# Designing a minibinder against a Verticillium A/B barrel protein

The target is a stress responsive A/B barrel domain-containing protein from the fungus Verticillium. Its binding site is a mostly helical surface that mixes small alanines with charged, polar and aromatic side chains.

Target sequence, possibly one domain of the protein: MTINRITLFKIAKDEDRATLLGFYKTMQQTALKDGKPYILGVKAGVAAPNPRDQGYTVAVQSTFASTEDMAFYDNECAGHAKLKAFVKTVHEGAMMVYFENALE

Starting binder, 86 residues: SYREAVELLVRIAEEAVRNGKYYRAVQSFDRVLDYAEKLGDKEIGVEAVERIRKAAEEAGVSDNPRFKEHFEVILFELKLFLKKMQ

Backbone model:
């Protein structure tokens, strides 16, 4: 069953948000597991400001074929490690949730 | 002490490389830089990278694609750290 992942970041500067989006732009194609792309989808963007945004300025939607692939993303993937090294220097907060689609 | 923590964390990174646990080496290096920042000593990060590279050479994994990917992350993280410490 496909795993859906939502990640939100609080990133104050426009240039830092653009840099983070650059990492996500190539993530699906360049992140490899056993020499093959394994991430099913990545969508990301600058959050439109609104009263309910709680200060989050970047939103990411990613999908994986399994919790094992998501665990690889979190614990083995060099591409994700590089993204995390960068975002650690610029974010003021982050959150992540993941789920299987309960509506289908 | 912070310096004792640094030495332990570098040794953990070296052992991780020897065991093919390259992401673990990245994680341990990240913690080395946290302590290097607290100590205000950027040479700790430079020295740690060299020790990790040497461990990979001694283990014969310098050309391993997975090692190279993760070592690129270590170098990238060092670059960010040195810029911050300027």
């Amino acid at each position: 069953m496909t795993i859906n992942r939502i990640t939100l970041f609080k990133i104050a500067k426009d240039e830092d948000r653009a840099t983070l989006l650059g990492f996500y732009k190539t993530m699906q194609q360049t992140a490899l597991k056993d020499g093959k792309p394994y991430i099913l989808g990545v969508k990301a963007g600058v959050a439109a400001p609104n009263p309910r945004d709680q200060g989050y300025t970047v939103a990411v939607q990613s999908t994986f074929a399994s919790t094992e692939d998501m665990a690889f993303y979190d614990n083995e993937c060099a591409g994700h490690a590089k993204l995390k090294a960068f975002v650690k220097t610029v974010h003021e907060g982050a959150m992540m949730v993941y789920f299987e689609n309960a509506l289908e | 002490s912070y310096r004792e923590a640094v030495e332990l964390l570098v040794r953990i990174a070296e052992e991780a490389v020897r065991n093919g646990k390259y992401y673990r080496a990245v994680q341990s290096f990240d913690r080395v830089l946290d302590y290097a920042e607290k100590l205000g000593d950027k040479e700790i990060g430079v020295e740690a990278v060299e020790r990790i590279r040497k461990a990979a050479e001694e283990a014969g994994v310098s050309d391993n694609p997975r090692f190279k990917e993760h070592f690129e992350v270590i170098l990238f993280e060092l670059k960010l750290f040195l810029k911050k410490m300027q």

The site comprises target F23 and much of the stretch from target F72 to T89, which the binder faces with its second and fourth helices. All structures and binding outcomes here are computer predictions, with nothing measured. Each design is built from, and compared with, the best so far, called the template.

1. Is R66E/F76L bad news for binding? Yes, predicted binding suffers badly. In helix 4, binder R66 loses its salt bridge to target E76 as its charge reverses. Binder F76 lies against target F23, K82, A85 and F86, whereas leucine reaches only K82. Binder D34 also loses its bridge to target K88. Either mutation could be responsible.

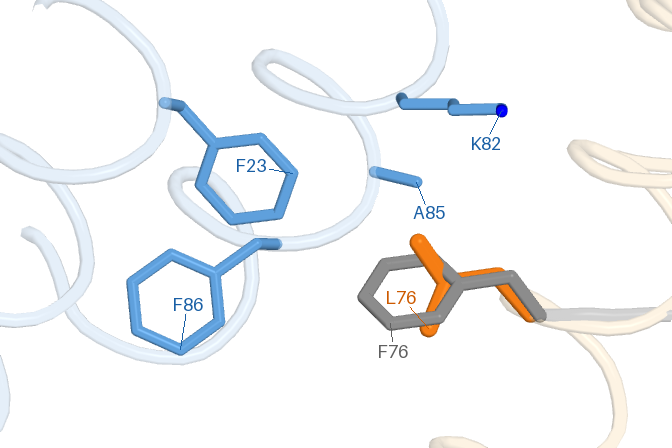
F76L near target F23, K82, A85 and F86, with the old side chain gray, the new one orange and target residues blue. The close-ups each come from a single predicted structure, whose polar contacts are dashed; the text follows the consensus of the predictions, so the two can differ.

2. Does R66I/E69W improve binding, or is it a liability? It is a severe predicted liability. The mutations replace two helix 4 residues, the arginine paired with target E76 and the glutamate resting on target A78. The binder cannot be placed reliably, so its new contacts are unknown.

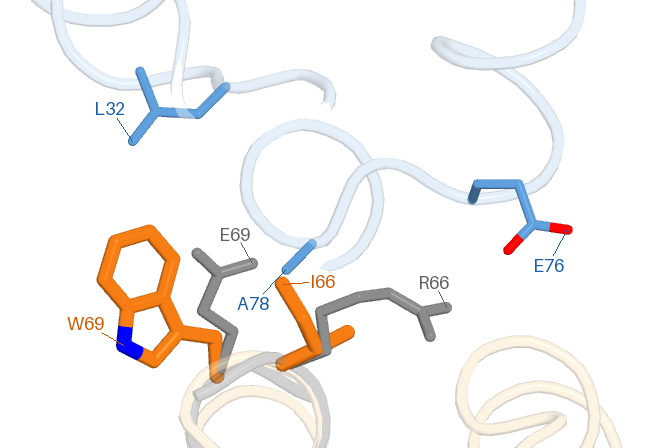
R66I/E69W laid onto the template's pose, with target L32, E76 and A78.

3. Is Y23I a mutation I'd regret ordering? Probably, as modelled binding gets far worse. Binder Y23, in helix 2, hydrogen bonds to target K84 and the D74 backbone while lying against target N75, E76, C77 and A81. Isoleucine, with neither ring nor hydroxyl, keeps only E76. Binder Q27 gains a hydrogen bond to the target N75 backbone, but binder H70 loses one to the target E76 backbone.

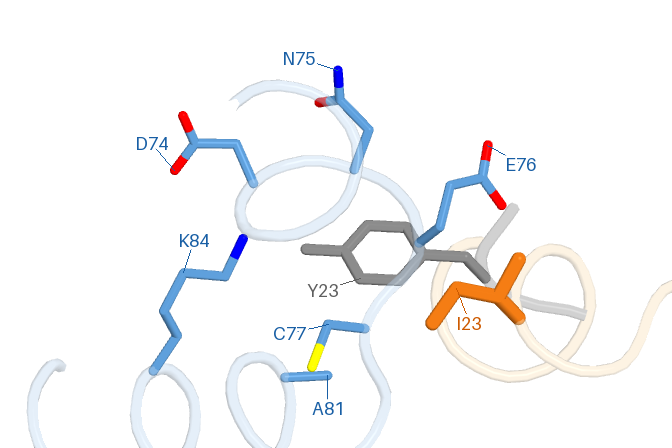
Y23I with target D74, N75, E76, C77, A81 and K84.

4. If E77M is made, does binding suffer? No, it is predicted to improve, and this design becomes the template. In helix 4, the glutamate rests on target A85. Methionine only grazes that alanine, but binder L80 now settles against it. The benefit may come from this packing, or from removing a charge beside a nonpolar patch.

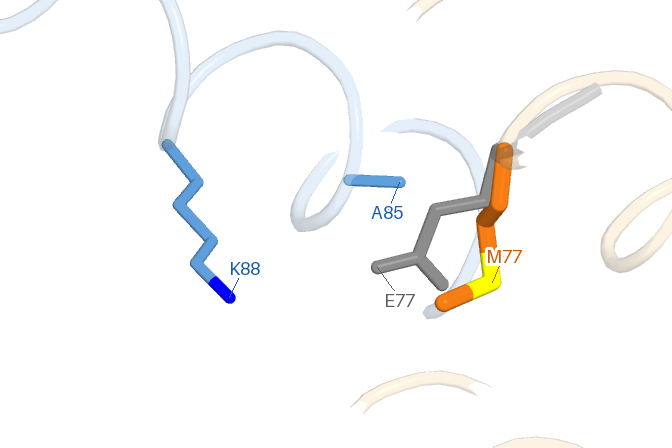
E77M with target A85 and K88.

5. What does Y23Q/E69L do to affinity? It sharply lowers the computed affinity. Glutamine still meets target N75 and E76 but loses the tyrosine's other contacts, including both hydrogen bonds. Leucine only brushes target A78, where the glutamate sits snugly. Binder M77 gains contact with target A85, apparently too little to compensate.

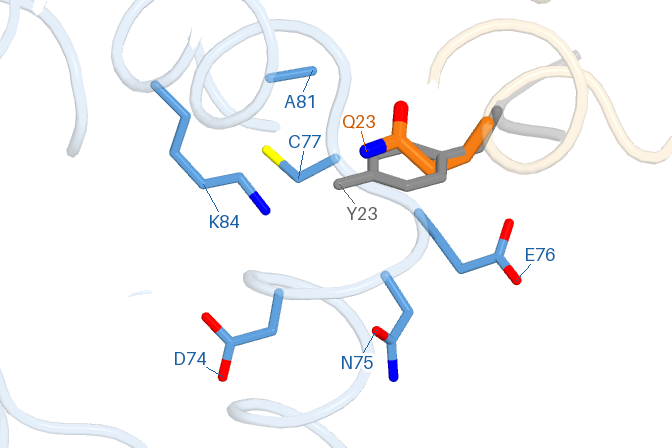
Y23Q with target D74, N75, E76, C77, A81 and K84.

6. Does H70Y/M77I spell trouble for binding? Yes, predicted binding weakens. In helix 4, tyrosine preserves the histidine's hydrogen bond to the target E76 backbone and its contact with target A78, while isoleucine meets target A85 more fully than methionine does. The only evident loss is between binder Y23 and target C77, so the contacts explain little.

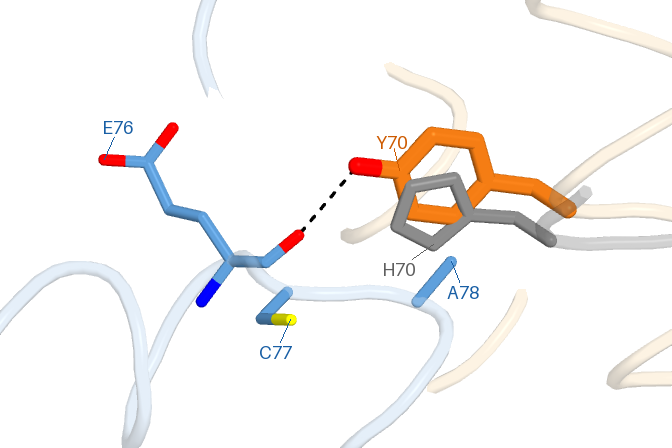
H70Y with target E76, C77 and A78.

7. Is D34N an improvement or a liability? Neither, as modelled binding is about the same. The helix 2 aspartate forms a salt bridge with target K88, which neutral asparagine hardly reaches. That bridge seems dispensable, perhaps because binder D30 pairs with the same lysine.

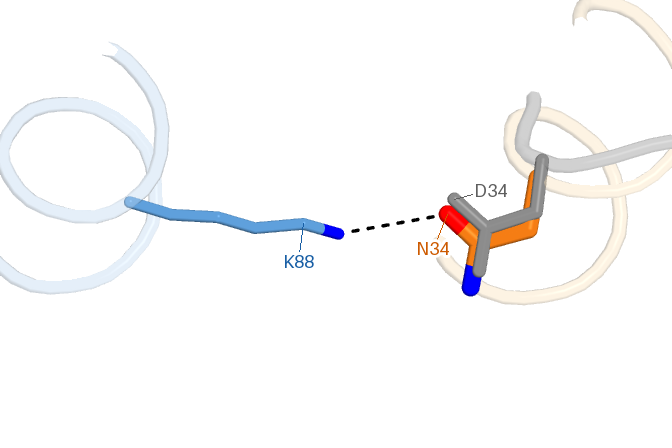
D34N with target K88.

8. Would I regret ordering Y23H/E69F? Probably, since binding is expected to be much worse. A shorter ring replaces the tyrosine that spans target D74 and K84, and a bulky one replaces the glutamate beside target A78. No dependable bound arrangement emerges, and the two effects cannot be separated.

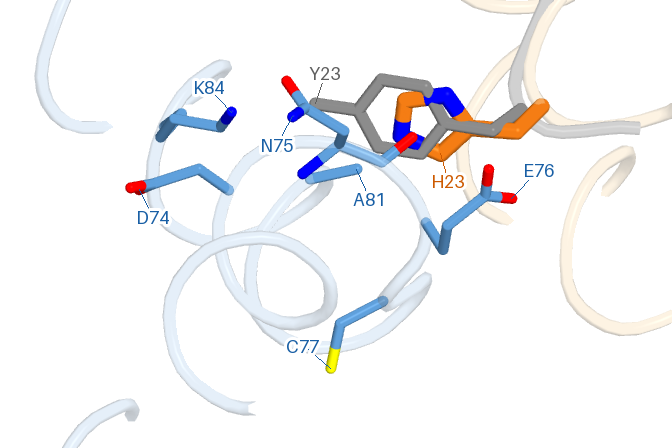
Y23H with target D74, N75, E76, C77, A81 and K84.

9. Does binding suffer with Y23T? Yes, it is predicted to fall. Threonine concentrates on target E76, touching it and hydrogen bonding to both its backbone and side chain. These bonds may explain why the setback is milder than with isoleucine, but they do not seem to replace the tyrosine's broad reach.

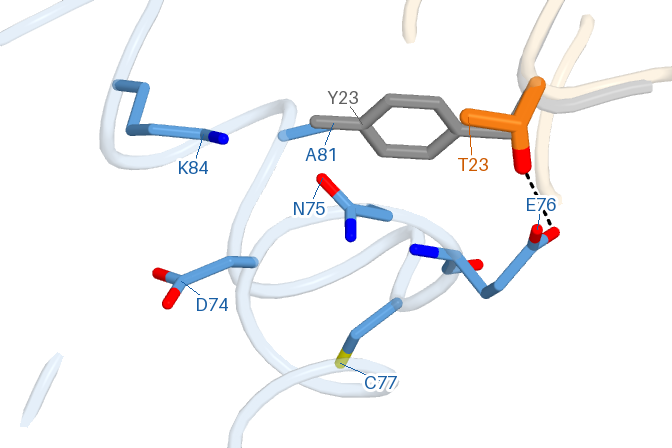
Y23T with target D74, N75, E76, C77, A81 and K84.

10. How does R31T affect affinity? Predicted affinity holds steady. Although binder position 31 lies in helix 2, neither arginine nor threonine makes a lasting target contact there, which probably explains the tolerance. The template keeps its arginine.

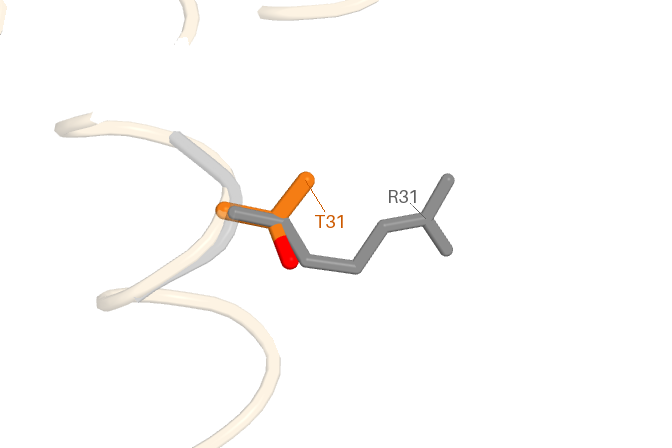
R31T, with no target residue close enough to draw.

11. Is V6I/H70L bad news for binding? No, predicted binding rises, and both mutations join E77M in the template. Binder position 6, in helix 1, has no stable target contact before or after. Leucine at 70 stays against target A78 but gives up the histidine's hydrogen bond to the target E76 backbone. Binder R66 picks up that bond along with a salt bridge to E76, a pairing also seen in the starting design, while binder Y23 loses target C77. Leucine plausibly suits the alanine's methyl group, though neither mutation is tested alone.

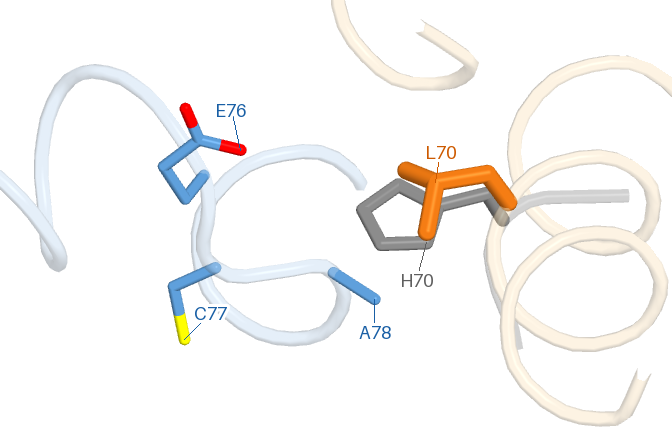
H70L with target E76, C77 and A78.

12. Does L70R/F76M help binding or hurt it? It hurts modelled binding greatly. Arginine introduces a charge where leucine meets target A78, and flexible methionine replaces the ring against target F23, K82, A85 and F86. Either could disrupt nonpolar packing, but the binder's placement is too uncertain to tell.

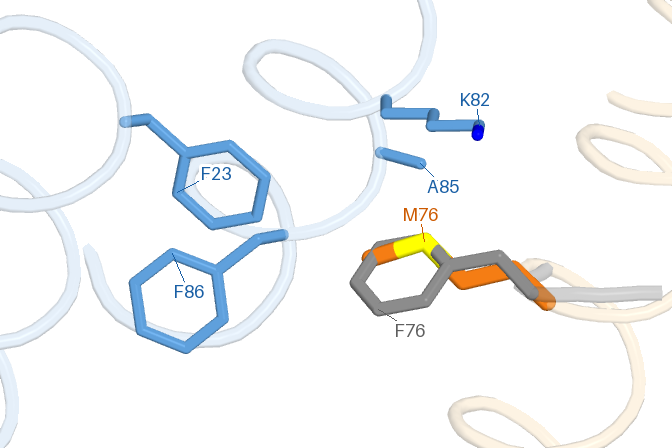
F76M with target F23, K82, A85 and F86.

13. Is E72S/F76S an order I'd regret? Very likely, as predicted binding drops steeply. In helix 4, serine at 72 turns a glancing contact with target K82 into a hydrogen bond. Serine at 76 only skims that lysine and loses target F23, A85 and F86 altogether. The lost hydrophobic packing probably outweighs the new bond.

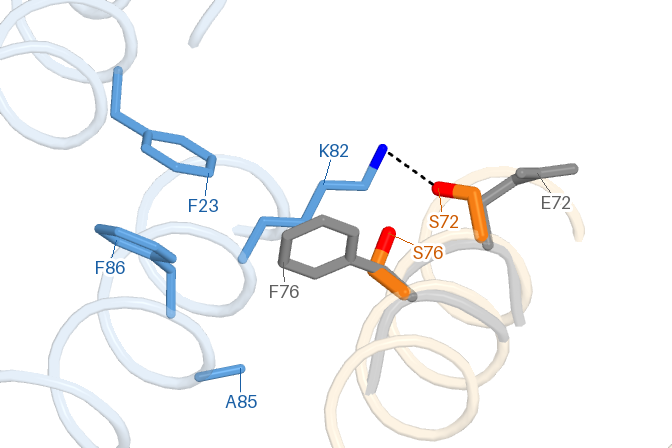
E72S/F76S with target F23, K82, A85 and F86.

14. If V73A/L80V is made, does binding suffer? Yes, computed binding declines. Both helix 4 side chains shrink: alanine keeps target K82 but loses A78 and A81, and valine scarcely reaches the leucine's partners, target A85, F86 and T89. Binder F76 loses target A85, and binder R31 comes near the like charge of target K88. Binder E72 gains a salt bridge to target K82 and binder M77 closes on target A85, but the thinner packing appears to matter more.

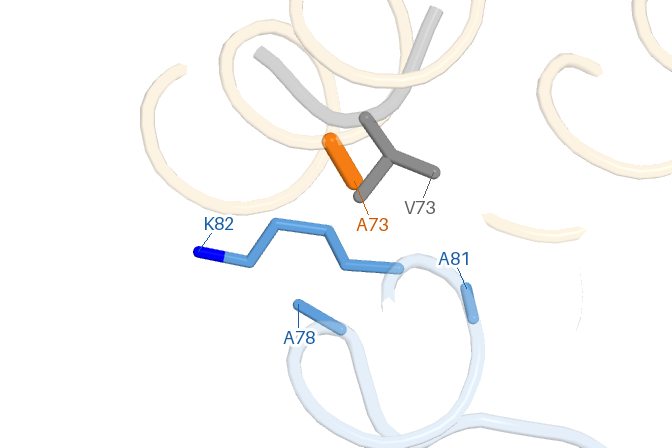
V73A with target A78, A81 and K82.

15. What does R11E/R31S do to affinity? Nothing meaningful is predicted. Binder positions 11 and 31, in helices 1 and 2, make no persistent target contact before or after. The binder becomes more negative with little apparent effect, and the template stays as it is.

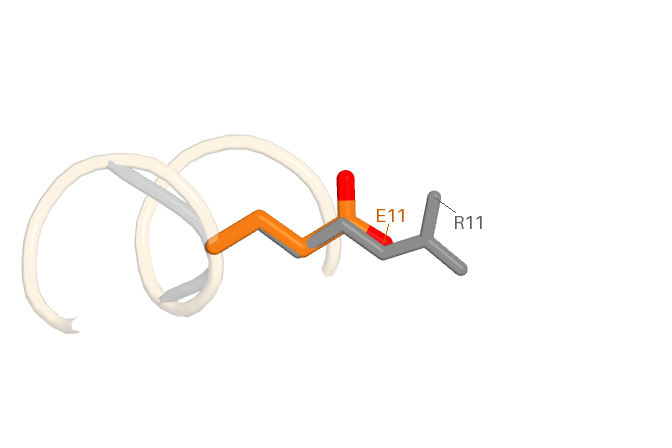
R11E, with no target residue near enough to show.

16. Is E37L bad news for binding? No, the prediction is neutral. Neither glutamate nor leucine at this helix 2 position engages the target consistently, so the added hydrophobic surface presumably has no partner there. The mutation is not carried forward.

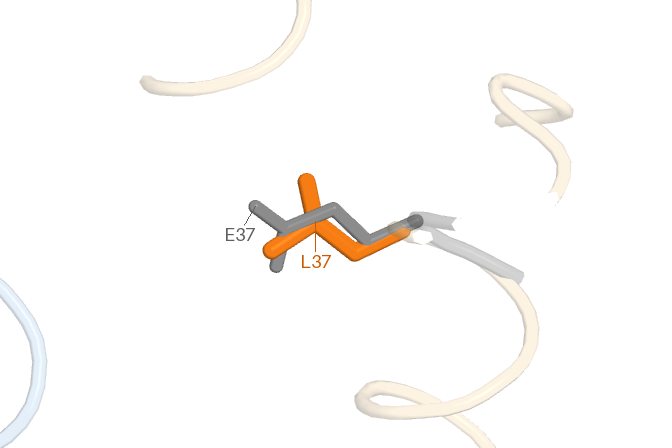
E37L, with no target residue within drawing range.

17. Does Y23F/M77F improve binding, or is it a liability? It is a predicted liability. Phenylalanine at binder 23 still lies against target N75, E76 and A81 but lacks the hydroxyl for bonding to target D74 and K84. The new ring at binder 77 meets target A81 and A85, where methionine only grazes A85. Meanwhile binder V73 loses target A81, binder F76 loses target A85, and binder D30 loses its bridge to target K88. Both the missing hydroxyl and crowding may contribute.

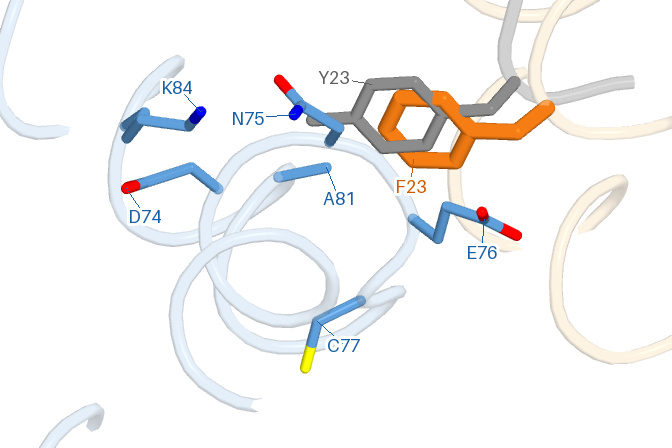
Y23F with target D74, N75, E76, C77, A81 and K84.

18. Would I be sorry to order E69S/L70V? Probably, because modelled binding is far weaker. Binder E69 and L70 both press against target A78, whereas serine hardly touches it and valine has no lasting target contact. Binder R66 also loses its salt bridge to target E76. The shorter side chains seem to loosen this part of helix 4 from the target.

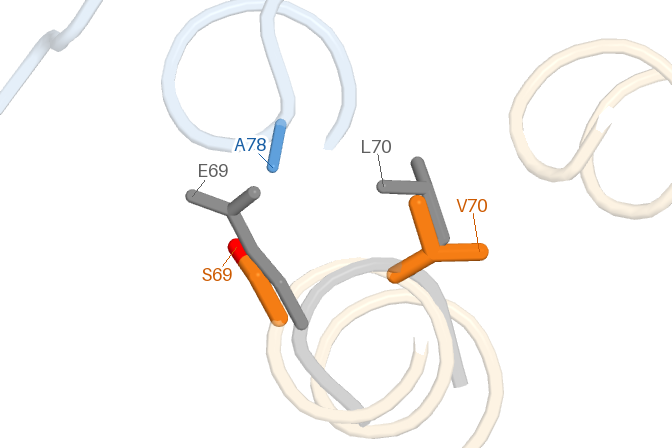
E69S/L70V with target A78.

19. Does binding suffer with E69T/E72Q? Yes, it is expected to weaken. Threonine retains only a trace of the glutamate's contact with target A78, and glutamine loses a faint contact with target K82. Shorter reach or less negative charge near that lysine could be the cause.

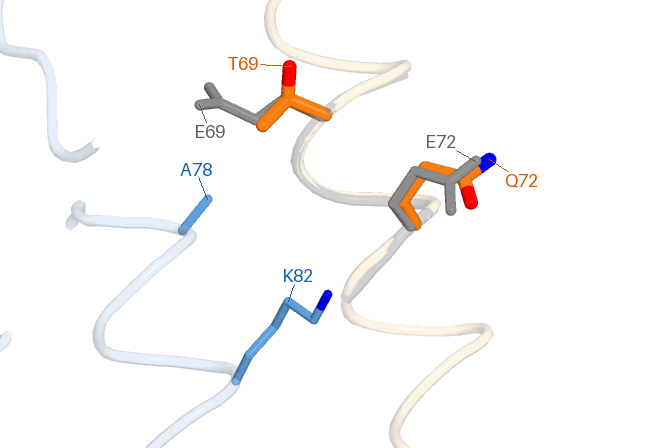
E69T/E72Q with target A78 and K82.

The best design overall carries V6I/H70L/E77M. Its interface is modelled with confidence, and its predicted binding is far better than that of the starting binder.

Final sequence: SYREAIELLVRIAEEAVRNGKYYRAVQSFDRVLDYAEKLGDKEIGVEAVERIRKAAEEAGVSDNPRFKELFEVILFMLKLFLKKMQ

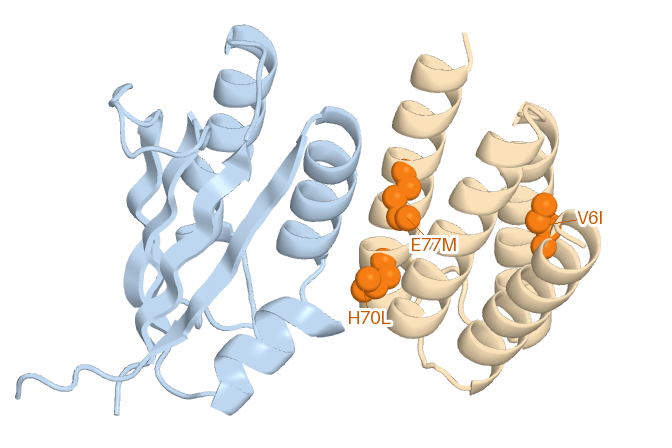
The final complex, with the target pale blue, the binder pale orange and the V6I/H70L/E77M side chains as orange spheres.

The predictions favor a binder that pairs a polar anchor with a largely nonpolar helical face. On helix 2, the anchor is Y23, whose ring covers the surface around target E76 while its hydroxyl reaches target D74 and K84. Binder D30 and D34 offer acidic partners for target K88, although D34 tolerates asparagine.

On helix 4, the favored set is R66 for target E76, E69 and L70 around target A78, V73 over target A78, A81 and K82, aromatic F76 against target F23 and F86, and L80 beside target A85 and T89. Methionine is preferred to glutamate at binder 77. The other helix 4 preferences rest on paired mutations and are less certain.

The predictions argue against replacing binder Y23, R66 or F76, shortening the side chains that cover the target's alanines, or assuming that extra aromatic bulk will help. The mutations tried at binder 11, 31 and 37, which lack steady target contacts, leave predicted binding about where it is.